# A minibinder against a Lentilactobacillus PTS EIIA domain

A glutamate stood out on the target, a PTS EIIA type-4 domain-containing protein from Lentilactobacillus: it capped the third helix of a 78-residue minibinder by hydrogen bonding to its backbone. All structures and binding changes here were computed, and none was checked by measurement.

Target: MISIIVGTHGNFGVELVKSAEMIFGKQDQVTSVAMAGSDSLDVVKEKFTTAINQYSNENQVLLLTDLFGGTPFNVCAQIVATDSKRFELVAGVNLGMVLESFTSLNMDVHELADHLVSSGQQAIRKFEMPKDEEDDLI

Starting binder: SKKLEKIAKEILKLMKKLAKENKSRLYLFYYKEFKEFIDNGFDGLALNIAKQFAKISKSKEADKLYKEFLKALQARNQ

Computed backbone of the complex, before any changes:
């Protein structure tokens, strides 16, 4: 079983989880870490460590962050370095990724990470109205 | 799962049927997006499309199928 931590600048991750729950319903294996503007790197690391320690050390953990190379990302990269079998990290989180993760908690964490990169990219679309072929509809 | 695949096929049939009956390019858009997400295994993204289609079409059958799809997805995590 996989647990997911959405760590972001400010409450973005909190609101992403709430929005995904509007579609899927409550998901107990997913939580968020909010970096406040005043948080030091050590405080952010402690917030992630506290969130991780709420789960069994037998559970894999997928870390989802907002900006690639931002403070949440850099803290999470250090965490992955401590145990790359248990932890995985994806940056650039969007709502589609969080929603997709709710349905896929029985995958291996590294496979889920690749899946979410793919589904996250597919969730970003310029709207195009389909063209009617006369034999499709009319 | 086999149950999820069956429900998804029923949703696809209904979306296509309603798109043709209403001559709706918007309903066709939902059909094509749902099919693409299902074919790629993006069941969470597909769930959102099924939910939104049920709302927009005001179809009681679409709403029933969306809820069955949601329940099957929730059960898969156990």
């Amino acid at each position: 079983m996989i647990s997911i931590i959405v760590g972001t600048h400010g409450n973005f991750g909190v609101e992403l989880v709430k929005s995904a729950e509007m579609i899927f319903g409550k998901q107990d294996q997913v939580t968020s870490v909010a970096m406040a503007g005043s948080d030091s790197l050590d405080v952010v690391k402690e917030k992630f460590t506290t969130a991780i320690n709420q789960y069994s050390n037998e559970n894999q953990v997928l870390l989802l962050t907002d900006l690639f190379g931002g403070t949440p990302f850099n803290v999470c990269a250090q965490i992955v370095a401590t145990d790359s079998k248990r932890f995985e990290l994806v940056a650039g989180v969007n709502l589609g990724m969080v929603l997709e993760s709710f349905t896929s908690l029985n995958m291996d964490v590294h496979e889920l990470a690749d899946h979410l990169v793919s589904s996250g990219q597919q969730a970003i679309r310029k709207f195009e109205m389909p063209k009617d072929e006369e034999d499709d509809l009319i | 799962s086999k149950k999820l695949e069956k429900i998804a096929k029923e949703i696809l049939k209904l979306m296509k049927k309603l798109a043709k009956e209403n001559k709706s390019r918007l309903y066709l858009f939902y059909y094509k997006e749902f099919k693409e997400f299902i074919d790629n295994g993006f069941d969470g993204l597909a769930l959102n499309i099924a939910k939104q289609f049920a709302k927009i079409s005001k179809s009681k059958e679409a709403d029933k199928l969306y809820k069955e799809f949601l329940k099957a997805l929730q059960a898969r995590n156990q």

Besides that glutamate, Glu100, the target offered hydrophobic Ile23 and Phe24, charged Arg125 and a tail running through Pro130. Each mutant carried binder replacements made on the parent, the best design up to that point.

## Alanine 19 to leucine, leucine 73 to alanine, arginine 76 to alanine

These replacements were neutral for predicted affinity, and the parent stayed. Leu19 gained packing against target Leu137, while Ala73 nearly let go of target Thr103 and Ala76 lost the hydrogen bond to it. Gain and loss may have cancelled.

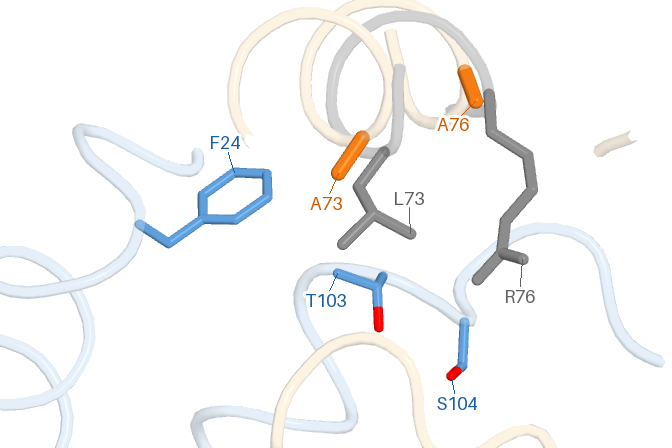
Arginine 76 and leucine 73 to alanine near target Phe24 and Thr103, with old side chains gray, new orange and target residues blue. Only one of the repeated predictions is pictured each time, with dashes for its possible hydrogen bonds; the discussion ignores those that don't recur across predictions.

## Arginine 25 to histidine, lysine 32 to aspartate, leucine 45 to valine

The modelled interaction lost much of the parent's strength. His25 gave up the hydrogen bond to the target's Pro130 backbone. Val45 still met target Gly96 but not Ser119 or Ala123, probably underfilling that pocket. Position 32 remained marginal.

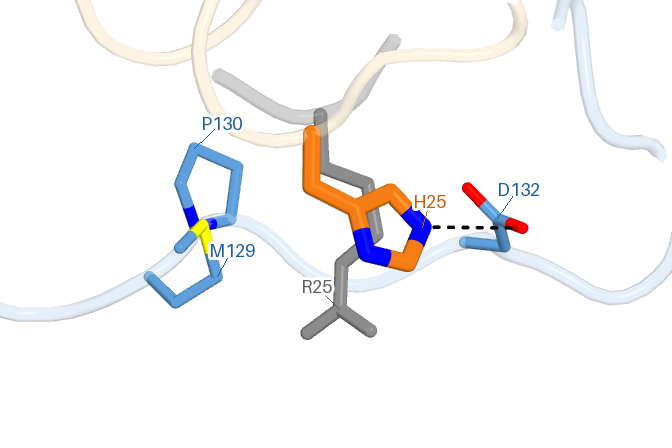
Arginine 25 to histidine near target Met129, Pro130 and Asp132.

## Phenylalanine 29 to tryptophan, asparagine 40 to glutamine, lysine 51 to leucine

This mutant was the stronger predicted binder and became the parent. Leu51 exchanged a hydrogen bond to target Met22's backbone for packing against Ile23, a plausible hydrophobic match. Trp29 kept target Phe127 and Pro130 under a broader ring, and Gln40 grazed target Gln122. No replacement could be credited alone.

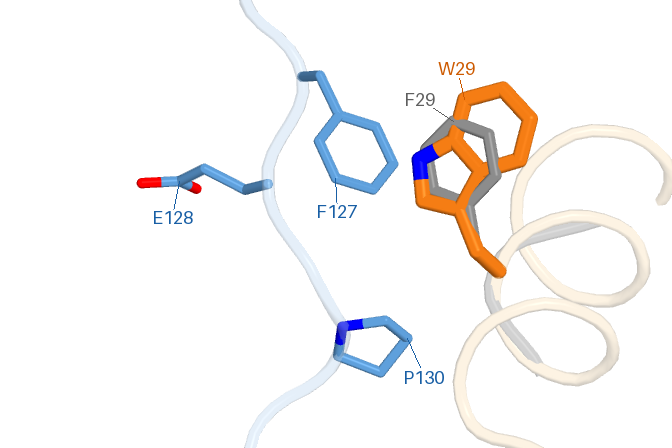
Phenylalanine 29 to tryptophan near target Phe127 and Pro130.

## Glutamate 33 to proline, phenylalanine 42 to valine, leucine 45 to lysine

Computed binding worsened sharply. Pro33 abolished a salt bridge to target Arg125 and may have strained its own helix, while Val42 lost target His115, Ser118 and Gln122. Lys45 found hydrogen bonds to target Gly96 and Ser119, probably too little payment for burying a charge.

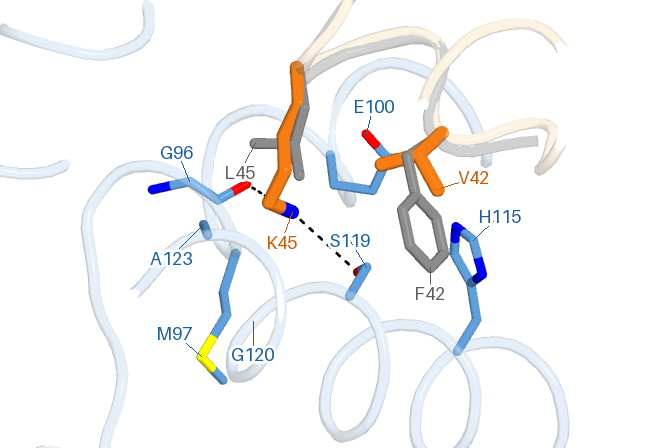
Leucine 45 to lysine and phenylalanine 42 to valine near target Gly96, His115 and Ser119.

## Lysine 32 to leucine, glutamate 36 to aspartate, tyrosine 66 to histidine

These replacements enhanced predicted affinity and were carried forward. Leu32 extended its packing from target Pro130 to Glu134, and the shorter Asp36 kept the salt bridge to target Arg125, against which binder Phe37 now settled. The added packing may have outweighed His66 losing a hydrogen bond to target Ile23.

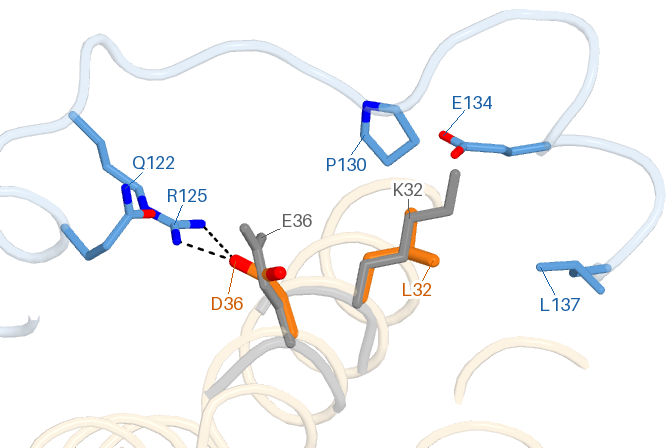
Lysine 32 to leucine and glutamate 36 to aspartate near target Arg125, Pro130 and Glu134.

## Leucine 51 to glutamate, glutamine 74 to glutamate, arginine 76 to phenylalanine

The modelled interaction weakened greatly. Glu51 put a charge beside target Ile23 and nearly lost contact. Glu74 and Phe76, lacking side-chain donors, forfeited hydrogen bonds to the target backbone at Phe24 and Thr103.

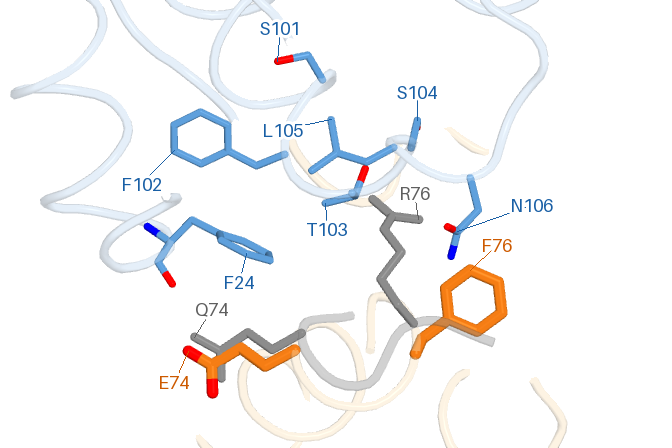
Arginine 76 to phenylalanine and glutamine 74 to glutamate near target Phe24 and Thr103.

## Alanine 19 to glutamate, phenylalanine 42 to leucine, leucine 73 to methionine

This mutant was the weaker predicted binder. Leu42 picked up target Glu100 but left His115 and Ser118, suggesting that a ring covered this surface better. Glu19 lost a faint contact with target Ile138, and Met73 stayed against target Thr103.

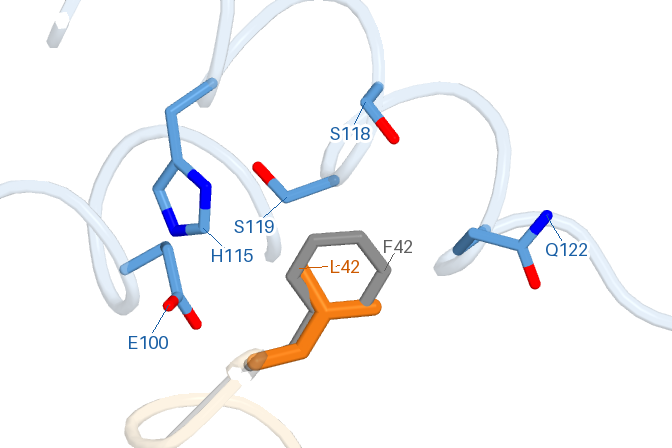
Phenylalanine 42 to leucine near target Glu100, His115 and Ser118.

## Serine 24 to tyrosine, glycine 41 to serine, leucine 73 to methionine

Computed binding worsened drastically, and the binder could not be placed reliably, leaving no contacts to interpret. Met73 had previously allowed a defined complex, so the loop replacements were likelier causes, perhaps through altered backbone geometry.

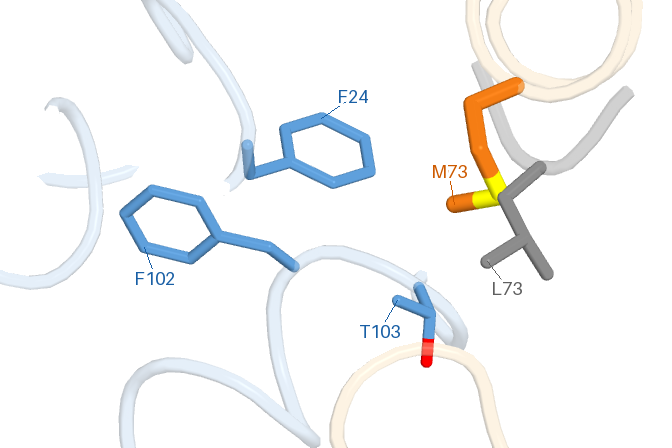
Leucine 73 to methionine, laid onto the parent's pose, near target Phe24 and Thr103.

## Lysine 20 to leucine, glutamate 33 to lysine, leucine 70 to phenylalanine

These replacements reduced predicted affinity. Lys33 turned a salt bridge with target Arg125 into likely repulsion. Leu20 kept target Ile138 but lost Leu137. Phe70 stayed against target Phe24, although binder Gln74 lost its hydrogen bond there.

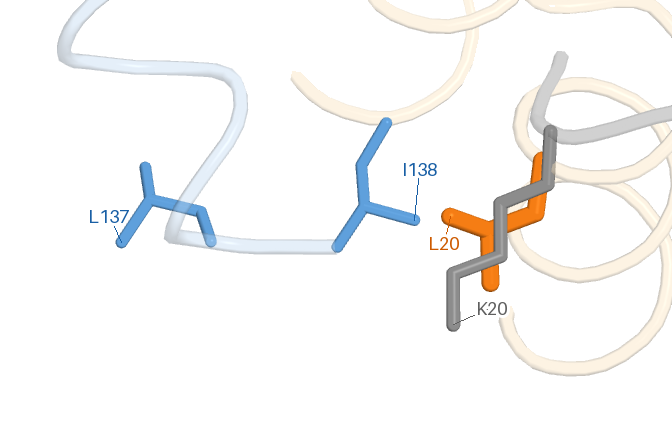
Lysine 20 to leucine near target Leu137 and Ile138.

## Serine 1 to aspartate, aspartate 36 to glutamate, lysine 71 to alanine

The modelled interaction kept its strength, and the parent was retained. Binder positions 1 and 71 stayed clear of the target, and either acid at 36 reached target Arg125.

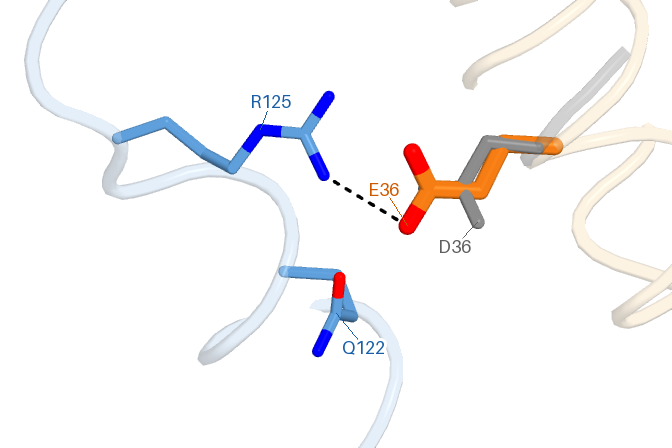
Aspartate 36 to glutamate near target Gln122 and Arg125.

## Leucine 26 to glycine, leucine 70 to glutamate, arginine 76 to threonine

This mutant was predicted to be far weaker. Glu70 surrendered hydrophobic packing against target Phe24, and Thr76 lost the hydrogen bond to target Thr103. Leu26 had only brushed target Met129, but glycine may have loosened the binder's second helix.

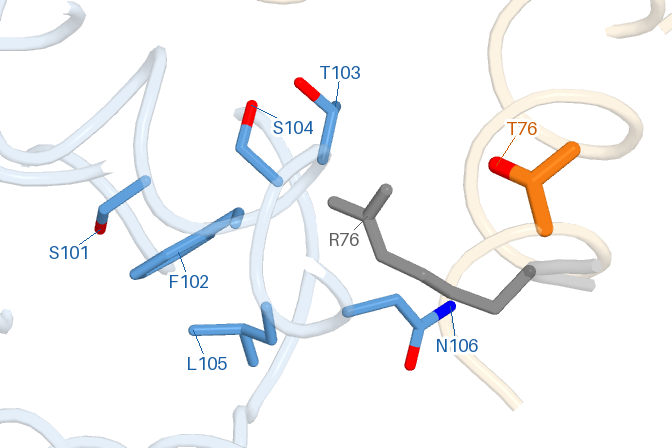
Arginine 76 to threonine near target Thr103 and Asn106.

## Tryptophan 29 to phenylalanine, tyrosine 31 to lysine, leucine 32 to lysine

Computed binding worsened. Phe29 kept target Pro130 but lost Phe127 and a hydrogen bond to Glu128's backbone. Lys32 left target Pro130 and Glu134, while position 31 remained unengaged. Binder Asp36 also lost its salt bridge, suggesting a less well seated helix.

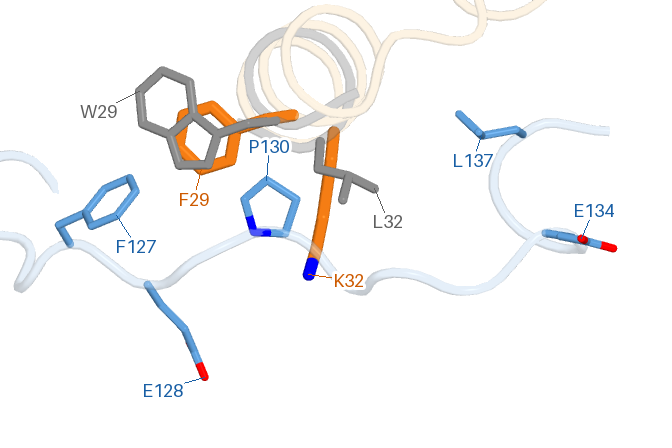
Tryptophan 29 to phenylalanine and leucine 32 to lysine near target Phe127, Pro130 and Glu134.

## Arginine 25 to glutamate, leucine 28 to methionine, leucine 73 to arginine

These replacements greatly reduced predicted affinity, and no trustworthy complex emerged. Arg25 had paired with target Asp135, so charge reversal may have repelled the acidic tail. Leu28's packing on that tail and Leu73's against target Thr103 could also have suffered.

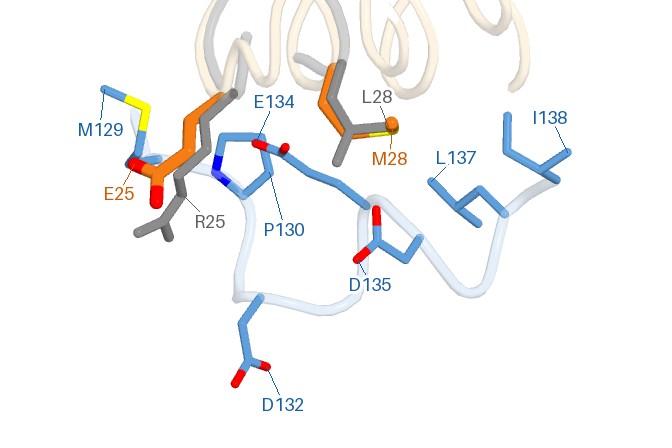
Arginine 25 to glutamate and leucine 28 to methionine near target Pro130, Asp135 and Leu137.

## Tryptophan 29 to phenylalanine, phenylalanine 42 to histidine, aspartate 43 to tyrosine

The modelled interaction about matched the parent's, and the parent stayed. His42 preserved the ring's packing and added hydrogen bonds to target Ser118 and Ser119. Tyr43 kept the backbone bond to target Glu100, and Phe29 this time held both target Phe127 and Pro130.

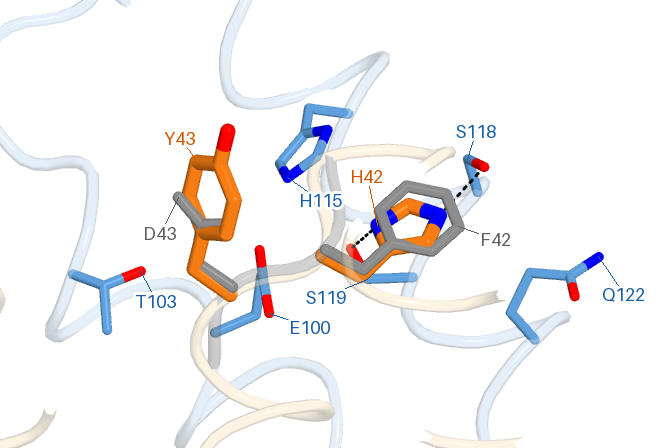
Phenylalanine 42 to histidine and aspartate 43 to tyrosine near target Glu100, Ser118 and Ser119.

## Glycine 41 to aspartate, leucine 45 to tyrosine, leucine 70 to aspartate

This mutant was expected to bind more weakly. Tyr45 added hydrogen bonds to the target backbone at Gly96 and Met97, but may have crowded the pocket. Asp70 abandoned target Phe24, another plausible cost, and position 41 remained peripheral.

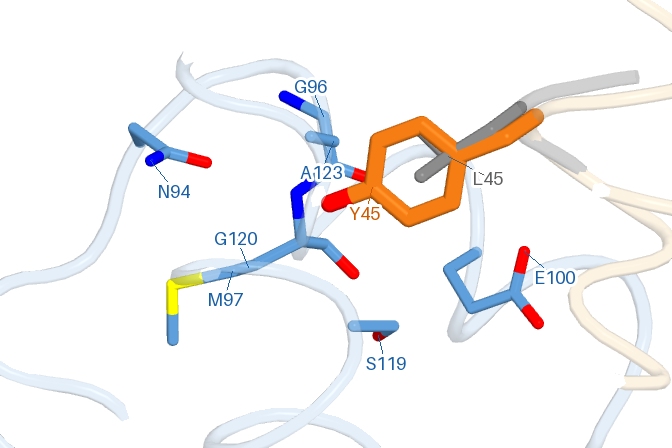
Leucine 45 to tyrosine near target Gly96, Met97 and Ala123.

## Alanine 19 to tyrosine, glutamate 33 to glutamine, aspartate 43 to leucine

Computed binding improved, and this mutant became the parent. Tyr19 packed against target Ile138, which alanine had only grazed, and Gln33 held target Arg125 by a hydrogen bond in place of the salt bridge. Leu43 kept the backbone bond to target Glu100 while removing a nearby negative charge, possibly easing repulsion, though the Tyr43 mutant had shown no net gain.

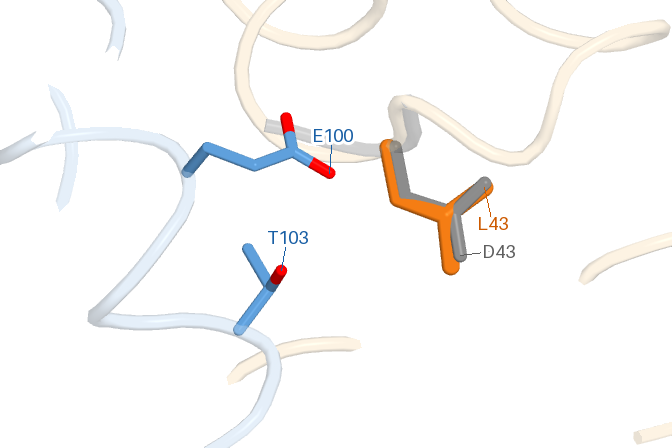
Aspartate 43 to leucine near target Glu100 and Thr103.

## Lysine 16 to alanine, glutamine 74 to leucine, arginine 76 to lysine

These replacements lowered predicted affinity. Leu74 lost both packing and hydrogen bonding with target Phe24, and Ala16 largely released target Ile138. Lys76 preserved the backbone bond to target Asn106, making it the less likely cause.

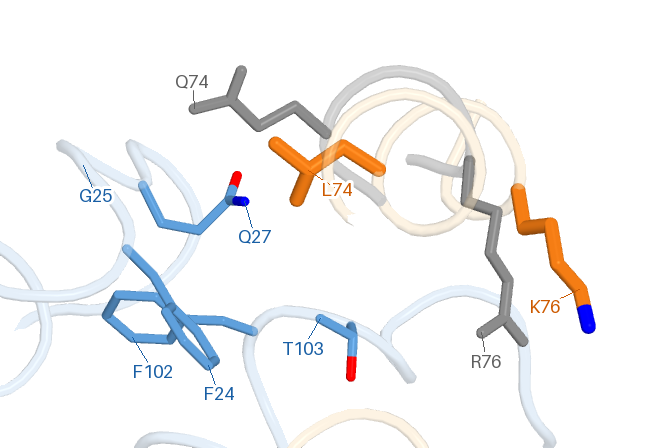
Glutamine 74 to leucine and arginine 76 to lysine near target Phe24 and Thr103.

## Leucine 43 to arginine, asparagine 48 to glutamine, asparagine 77 to tyrosine

The modelled interaction lost strength. Arg43 kept the backbone bond to target Glu100, and Gln48 gained packing against target Ile23 and Leu99. Tyr77 lay against target Leu105 and Asn106 but lost the hydrogen bond to Phe102's backbone, which may have mattered more.

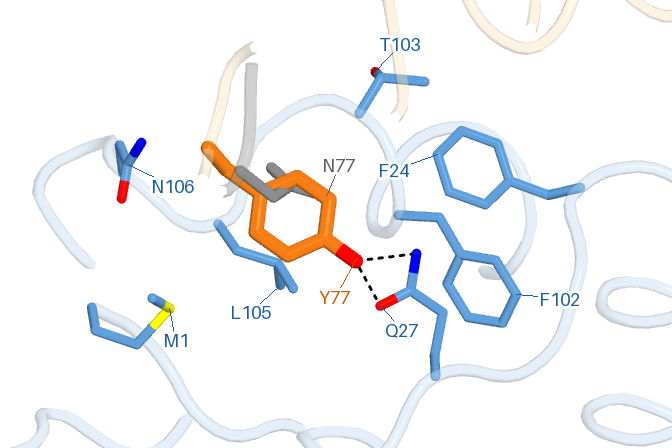
Asparagine 77 to tyrosine near target Phe102, Leu105 and Asn106.

## The final design and the target's preferences

The best design, predicted to bind far better than the start, carried Tyr19, Trp29, Leu32, Gln33, Asp36, Gln40, Leu43, Leu51 and His66.

Final binder: SKKLEKIAKEILKLMKKLYKENKSRLYLWYYLQFKDFIDQGFLGLALNIALQFAKISKSKEADKLHKEFLKALQARNQ

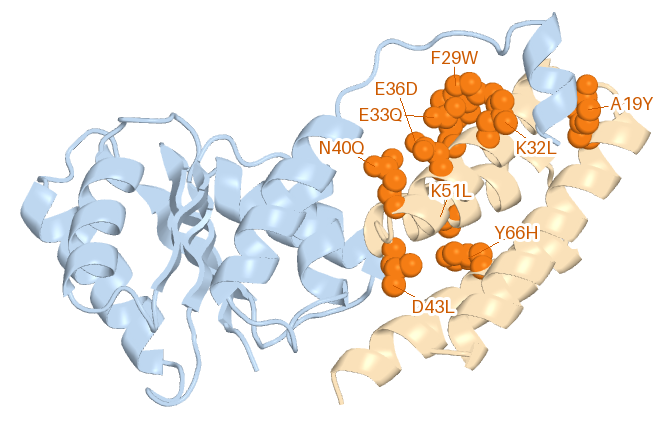
The final complex, target pale blue and binder pale orange, with side chains changed from the start as orange spheres.

Because replacements came in groups, preferences at single positions remained inferences. Centrally, the predictions favored leucine at binder position 45, a phenylalanine or histidine ring at 42, and the backbone of 43 to 45 facing target Glu100. Target Ile23 and Phe24 suited leucines at binder positions 51 and 70, with the amides of binder Gln74 and Asn77 bonding to the target backbone. Target Arg125 suited an acid at binder position 36 and glutamine or glutamate at 33. Along the tail, the predictions favored binder Arg25, an aromatic ring at 29, and packing from Tyr19, Leu28 and Leu32.

They disfavored mutants with acids at binder positions 51 or 70, reversed charges at 25 or 33, a nonaromatic residue at 42, a smaller, bulkier or charged one at 45, or proline or glycine introduced into the second helix.